The starting design is a 72-residue minibinder set against a bacterial peptidyl-prolyl cis-trans isomerase. All structures and binding outcomes here come from computation, and none has been measured.

Target sequence: MHATKGSRVKVHYTGTLQDGSVFDSSRDREPLEFVVGAGQMIAGFDQGVEGMTLGEERILILPPERAYGPWNEDLVMSVPRTHLPEGYDPAEGDQLHMALGPQGRPFPVTVMAVKEDHVVLDGNHRLAGEELTFAVTLVALSGSPEESLHPEESEKS

Starting binder sequence: QPLVFSEEEIEALKKGKLVLYVERKGKKLIKIIIFKDDEDEEDDDDGKPKFTKKKLKKFLKLVLKQYNYLLQ

Structure prediction before any mutation:
């Protein structure tokens, strides 16, 4: 039985950058659960899990175009200091969050530079421009309508 | 299908309503910013980066593309 579009899957993964450093891992957490082909994951990860069998391990090497995209200068924006929250003293590397309205879901931005009258915020994903390597293990597979066709797995040819 | 932005978020984008947060020692520091027209029209300033509503809308649409996934 293979993961197909519409399959509900759970995976364990470890993600590494080209220098071998780990940027994320599910090792110490519950497996990541998602529906294959539903657009819930970056394209290369979603496509790489498609066709996996239960217990299979795969190495996915994703160029930025199939991951979080290239670093994009249009995601850099300057904000006057008067637009920063009161009591906040900005510093390079600080993480702020932006949201559309008070009830909106926040997304992170990073202080790239602090100037006298403004700060430069970087909204690029922390992995933008990076080639990502994922070691993925399929640990659960369910939730899809089962195919009425039985695969010919019992006939090994 | 997951929606990244709710109807309220879409309306805030149209109104140019943005919230900045930072967490410090368990407290959330918040600023609400309303961008209306071209707030950053400068009279040939010293080349400082401009903060335009057009840039904000483009920025937010690009951010949306990055965070349309479970790993946000």
């Amino acid at each position: 039985m293979h993961a197909t579009k519409g399959s509900r899957v759970k995976v364990h993964y470890t993600g590494t950058l080209q220098d071998g450093s780990v940027f994320d891992s599910s090792r110490d957490r519950e497996p990541l659960e998602f529906v294959v082909g539903a657009g819930q994951m970056i394209a290369g990860f979603d496509q790489g899990v498609e066709g996996m069998t239960l217990g299979e391990e795969r190495i996915l090497i994703l160029p930025p175009e199939r991951a979080y995209g290239p670093w994009n200068e249009d995601l850099v924006m300057s904000v006057p200091r008067t637009h920063l929250p009161e009591g906040y003293d900005p510093a390079e590397g600080d993480q702020l969050h932006m949201a559309l309205g008070p009830q909106g879901r926040p997304f992170p931005v990073t202080v790239m530079a602090v100037k006298e009258d403004h700060v430069v915020l970087d909204g690029n994903h922390r992995l933008a421009g990076e080639e990502l390597t994922f070691a993925v293990t399929l640990v659960a597979l369910s939730g899809s309508p089962e195919e009425s066709l039985h695969p010919e797995e019992s006939e090994k040819s | 299908q997951p929606l990244v932005f709710s109807e309220e978020e879409i309306e805030a984008l149209k109104k140019g309503k943005l919230v900045l947060y930072v967490e410090r020692k368990g407290k959330k520091l918040i600023k609400i910013i309303i961008f209306k027209d071209d707030e950053d029209e400068e009279d040939d300033d010293d080349g400082k980066p401009k903060f335009t509503k057009k840039k904000l809308k483009k920025f937010l649409k690009l951010v949306l593309k990055q965070y349309n996934y479970l790993l946000q």

The binder's first strand pairs with a target strand, V19 and Y21 making backbone hydrogen bonds to target A99 and H97. Its first helix leans on target L100, its second strand lies beside target H83 to Y88, and its second helix covers a hydrophobic patch including target L75, M77, M98 and F107. The C-terminal tail reaches target Q40 and M41. Each round alters the template, meaning the best design so far, and is judged against it.

Round 1 makes the substitution L60F in the second helix, where leucine rests against target L100 and F107. The calculation favors it, and F60 enters the template. Phenylalanine keeps both contacts and adds target M98 and A99, so the larger ring probably fills this hydrophobic patch more completely.

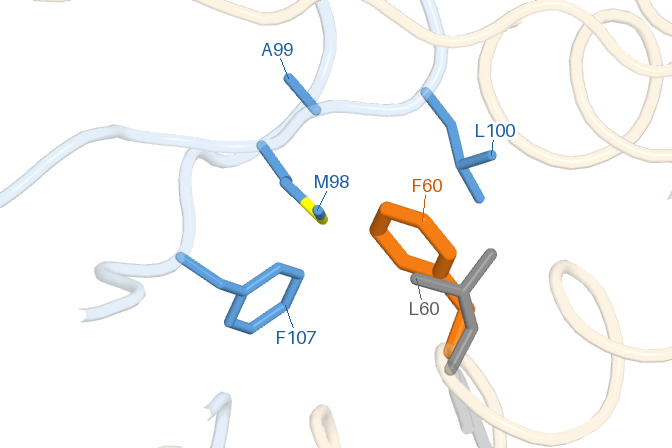
L60F, with the old side chain in gray, the new one in orange, and target M98, A99, L100 and F107 in blue. Throughout, dashed lines are the polar contacts of just the one model drawn; the text goes by what most predictions agree on, which may be fewer bonds.

Round 2 tries E8D in the first helix, at a glutamate with no lasting target contact. The modelled interaction gets weaker, and the template stands. Aspartate grazes target Q103, and binder Y67 loses a backbone hydrogen bond to target R105, but the local contacts offer no clear explanation.

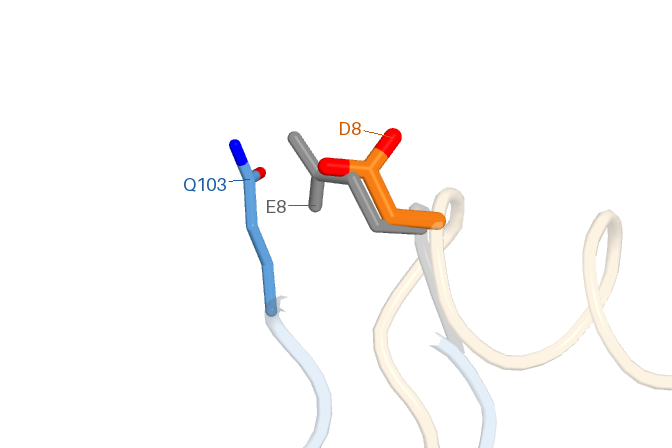
E8D beside target Q103.

Round 3 introduces K48Y at a loop lysine that forms a salt bridge with target D117. This is expected to reduce affinity greatly, so K48 stays. Tyrosine lies against target V76 and V120, while binder F5 and E9 leave target L100. The new nonpolar contacts apparently cannot repay the lost charge pair and the loosened N-terminal region.

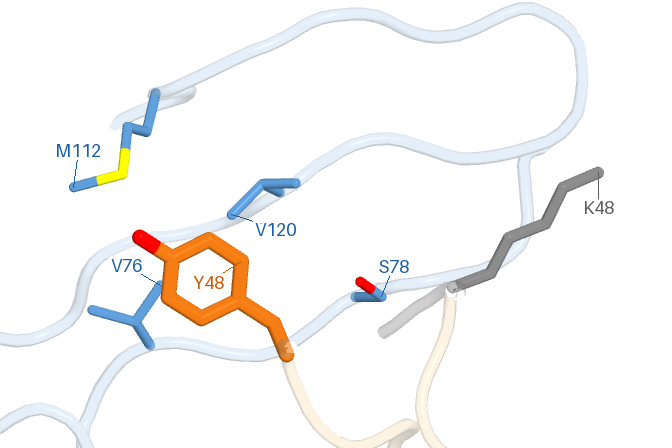
K48Y near target V76, S78, M112 and V120, with the old binder laid onto the new pose.

Round 4 tests Y69R in the tail, where tyrosine sits against target Q40, M41, I42 and Y68. The calculation strongly disfavors it, and it is dropped. Arginine only skims target M41, I42 and A43, suggesting that a flexible, charged chain is a poor substitute for a ring on this largely nonpolar surface.

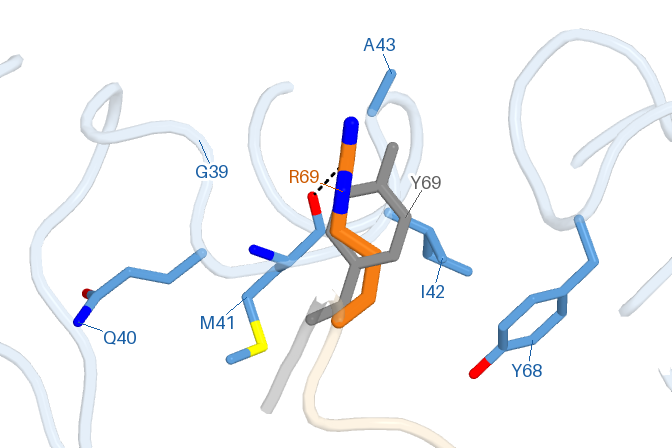
Y69R with target G39 to A43 and Y68.

In round 5, F60A replaces the ring that touches target M98, A99, L100 and F107. The modelled interaction gets much weaker, and F60 is retained. Alanine reaches only target F107, the pose shifts, and binder F5 and E9 come off target L100. As in round 1, the position seems to reward hydrophobic bulk.

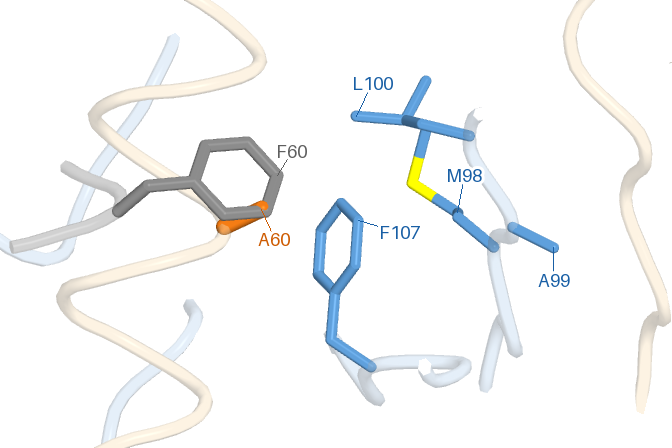
F60A facing target M98, A99, L100 and F107.

Round 6 makes L64M, at a second-helix leucine in contact with target F107. It is expected to reduce affinity and is not kept. Methionine still meets target F107 and adds R105, while binder F35 loses target H83. These small changes do not readily account for the result.

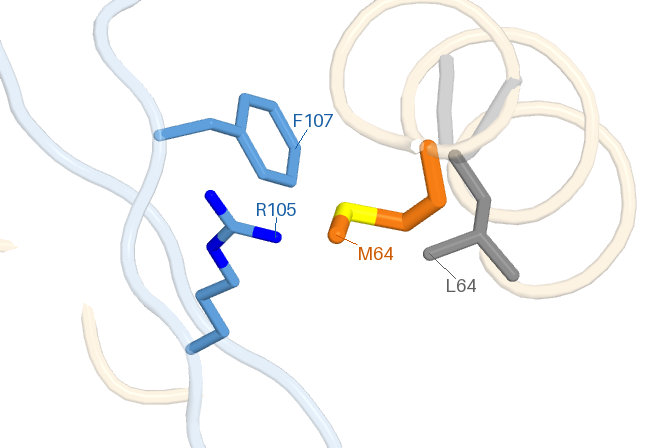
L64M next to target R105 and F107.

Round 7 puts E9P in the first helix, where glutamate lies against target L100 and G104 and hydrogen-bonds to the backbone of target R105. It is strongly disfavored by the calculation, so E9 remains. Proline holds no stable contact, and binder F5 and A12 lose target L100. It cannot make the side-chain hydrogen bond and may also distort the helix.

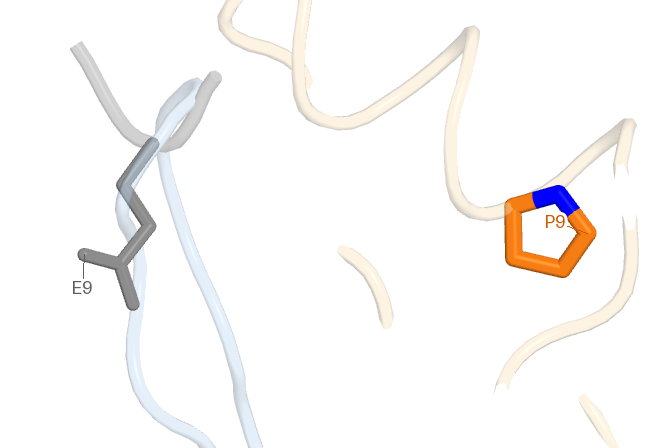
E9P, with the old binder laid onto the new pose and no target residue near enough to draw.

Round 8 combines L20K/Y21H/F35A/F51Y. In the template, L20 touches target M98, Y21 pairs with target H97 and meets P106, F35 touches target H83, and F51 covers target M77 and V79. The set is expected to reduce affinity sharply and is discarded. The pose moves, and none of the new residues keeps a steady contact. Losing nonpolar surface along the paired strand is a plausible cause, though no single substitution can be blamed.

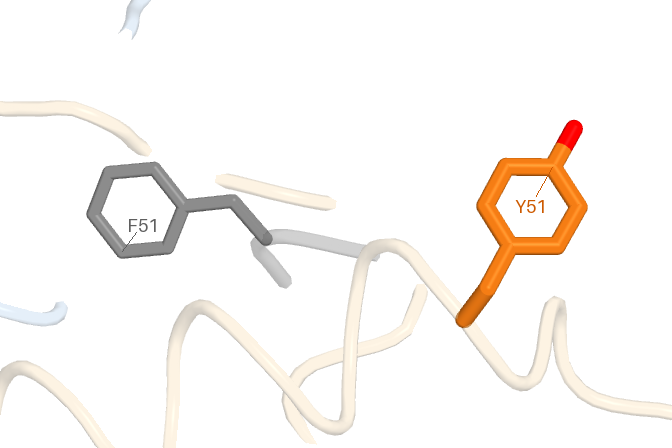
F51Y, with the old binder overlaid on the new pose and no target residue within drawing range.

Round 9 tries K31L in the second strand, where lysine runs along target H83, L84 and P85 and forms a salt bridge with target E86. The modelled interaction gets far weaker, leaving the template unchanged. Leucine touches target P85 and Y88, and binder F5 and E9 lose target L100. Lysine's reach and charge probably both suit this site.

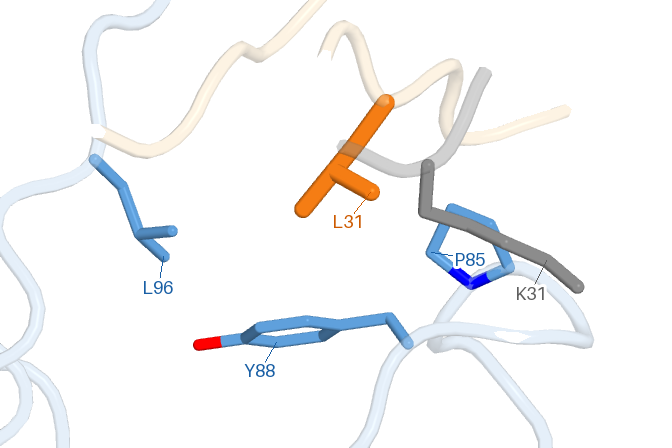
K31L near target P85, Y88 and L96, with the old binder laid onto the new pose.

Round 10 tests E9Y, at the glutamate that engages target L100, G104 and the R105 backbone. The calculation disfavors it heavily, and E9 is kept. Tyrosine finds no stable partner, and binder F5 leaves target L100. Since tyrosine fits a helix far more easily than proline, the shared problem is likely the loss of glutamate's own contacts.

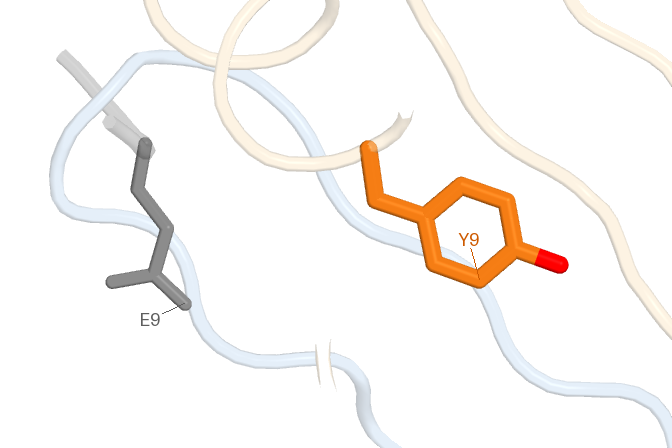
E9Y, with the old binder superposed on the new pose and no target residue close enough to show.

Round 11 applies K17Q/I33M/F60I/Y69N. Binder K17 brushes target A99 to P102, I33 touches target H83, F60 fills the patch around target M98, and Y69 lies on target Q40 to I42 and Y68. The modelled interaction gets much weaker, and nothing is carried forward. I60 keeps only target L100 and F107, and the other new residues make glancing contacts. Rounds 4 and 5 make the two lost rings likely causes, but the effects are not separated here.

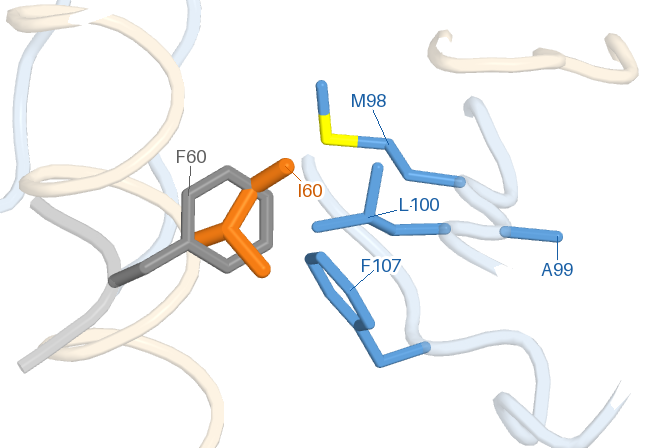
F60I against target M98, A99, L100 and F107.

Round 12 applies K17I/F51M/L64K/L70K. Binder K17 brushes target A99 to P102, F51 covers target M77 and V79, L64 touches target F107, and L70 has a backbone hydrogen bond with target Q40. The combination is expected to enhance affinity, and all four substitutions join the template. I17 rests on target G101 and bonds to it backbone to backbone, while K70 keeps the Q40 bond and adds one to the backbone of target E33. M51 retains target M77, K64 retains target F107, and binder E8 now meets target Q103. The extra hydrogen bonds may explain the gain, but the credit belongs to the set.

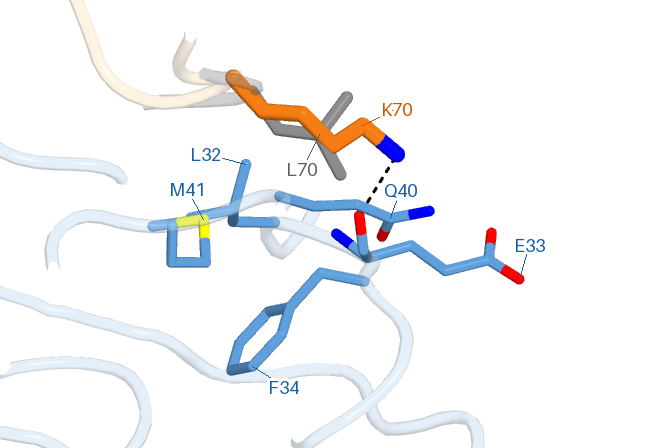
L70K among target L32, E33, F34, Q40 and M41.

Round 13 brings E8R/F59Y/Q66E/Y67F. Binder E8 touches target Q103, F59 sits among target L75, M77, M98 and G123, and Q66 bonds to the backbone of target H125. Binder Y67 contacts target F107, P108 and H125 and has a backbone hydrogen bond to R105. The calculation strongly disfavors the set, so the template holds. R8 keeps its contact and Y59 bonds to the backbone of target L75 and G123, but E66 loses target H125 and F67 keeps only target F107. Binder F60 and K64 also leave F107, suggesting that the substitutions together unseat the second helix.

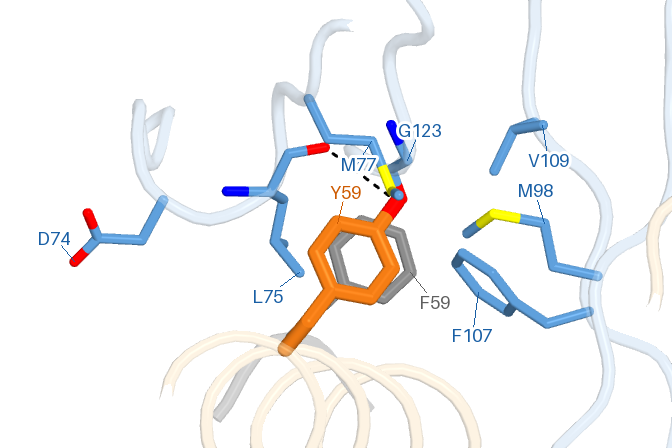
F59Y surrounded by target L75, M77, M98, F107 and G123.

Round 14 makes F59L alone, at the ring lying among target L75, M77, M98 and G123. The modelled interaction gets weaker, and F59 stays. Leucine holds target L75 and M77 and gains F107 but gives up M98 and G123, probably because it is too small to span the site.

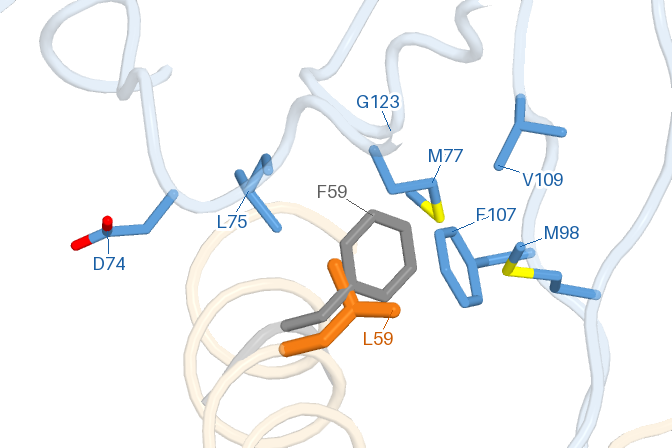
F59L with target L75, M77, M98, F107 and G123.

Round 15 combines A12L/I17K/V19I/I30P. Binder A12 touches target L100, I17 and V19 pair with the backbone of target G101 and A99, and I30 grazes target P85. A large reduction in affinity is expected, and the set is dropped. I19 has only a faint contact with target A99, and the other three have nothing steady. Proline in a strand or crowding at position 12 could have disrupted the pairing, but neither is tested alone.

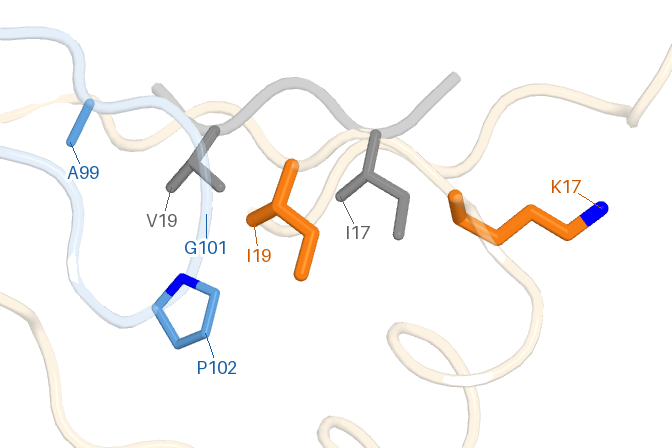
V19I and I17K alongside target A99, G101 and P102.

Round 16 tests E9K/V63T/Y69E/L71A. Binder E9 engages target L100, G104 and R105, V63 touches target F107, and Y69 lies on target Q40 to I42 and Y68. Binder L71 nestles among target Y13, M41, F45 and F134, with a backbone hydrogen bond to target Y68. The calculation strongly disfavors the variant, and it is set aside. It cannot be placed reliably on the target, so its contacts are unknown. Weakening the tail and both helices at once may leave too little to anchor it.

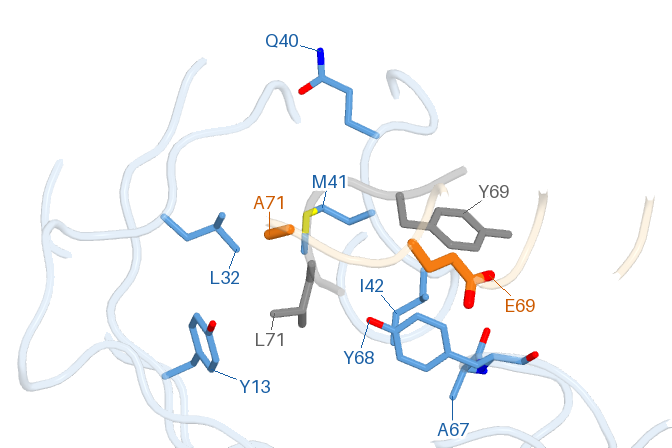
L71A and Y69E near target Y13, Q40, M41, I42 and Y68, with the variant laid onto the template's pose.

Round 17 tries L20M in the first strand, where leucine touches target M98. The modelled interaction is essentially unchanged, and L20 stays. Methionine keeps that contact and adds target P85, so either hydrophobic side chain appears to serve.

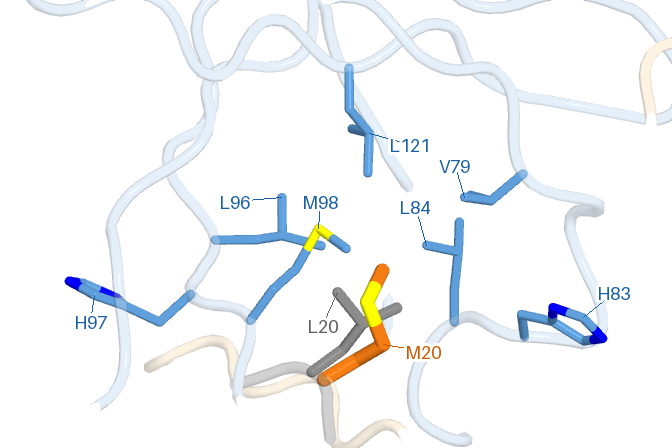
L20M near target V79, H83, L84, L96 and M98.

Round 18 makes E8D on the current template, where glutamate touches target Q103. The calculation is indifferent, and E8 remains. Aspartate preserves the contact, which may be why shortening the chain matters little. The same substitution is disfavored in round 2, so its effect seems to depend on the surrounding design.

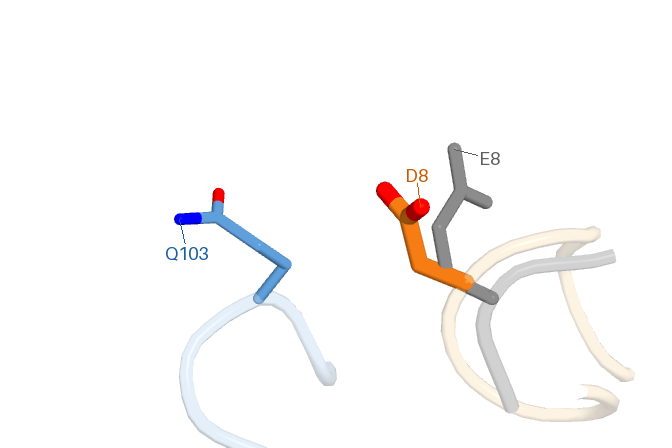
E8D next to target Q103.

The best design overall is the round 12 template, K17I/F51M/L60F/L64K/L70K relative to the start. The calculation favors it over the starting design and predicts its interface with confidence.

Final binder sequence: QPLVFSEEEIEALKKGILVLYVERKGKKLIKIIIFKDDEDEEDDDDGKPKMTKKKLKKFFKLVKKQYNYKLQ

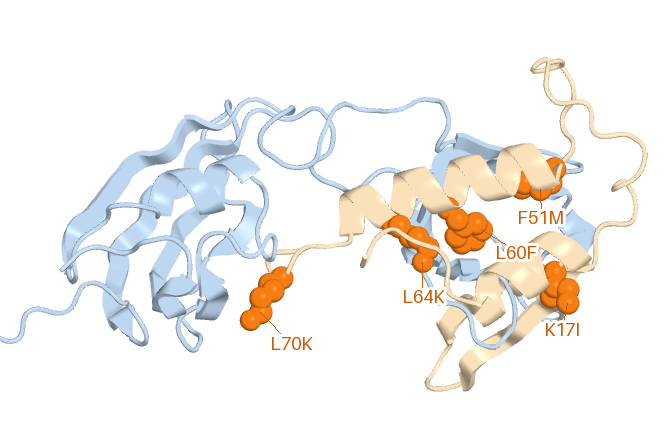
The whole final complex, with the target in pale blue, the binder in pale orange, and side chains that differ from the start as orange spheres.

For this target, the predictions favor a binder that pairs a strand with target H97, A99 and G101, here through Y21, V19 and I17, and presses aromatic side chains into the neighboring hydrophobic patch. Phenylalanine is preferred to leucine at both binder positions 59 and 60, while position 20 accepts leucine or methionine. In the tail, the favored design keeps a ring at 69 against target M41 and I42, and a leucine at 71 in the pocket lined by target Y13, F45 and F134, although L71 is never varied alone.

Around this core, the predictions favor specific polar residues on the binder: glutamate at 9 for the backbone of target R105, and lysines at 31 and 48, near target E86 and D117. Support for binder I17, M51, K64 and K70, and for keeping Q66 and Y67 against target H125, comes only from combined substitutions. The changes to avoid are shrinking the core rings, replacing the tail's ring with a charge, making the lysines at 31 or 48 hydrophobic, and pulling binder F5 and E9 away from target L100, which accompanies many of the largest predicted losses in affinity.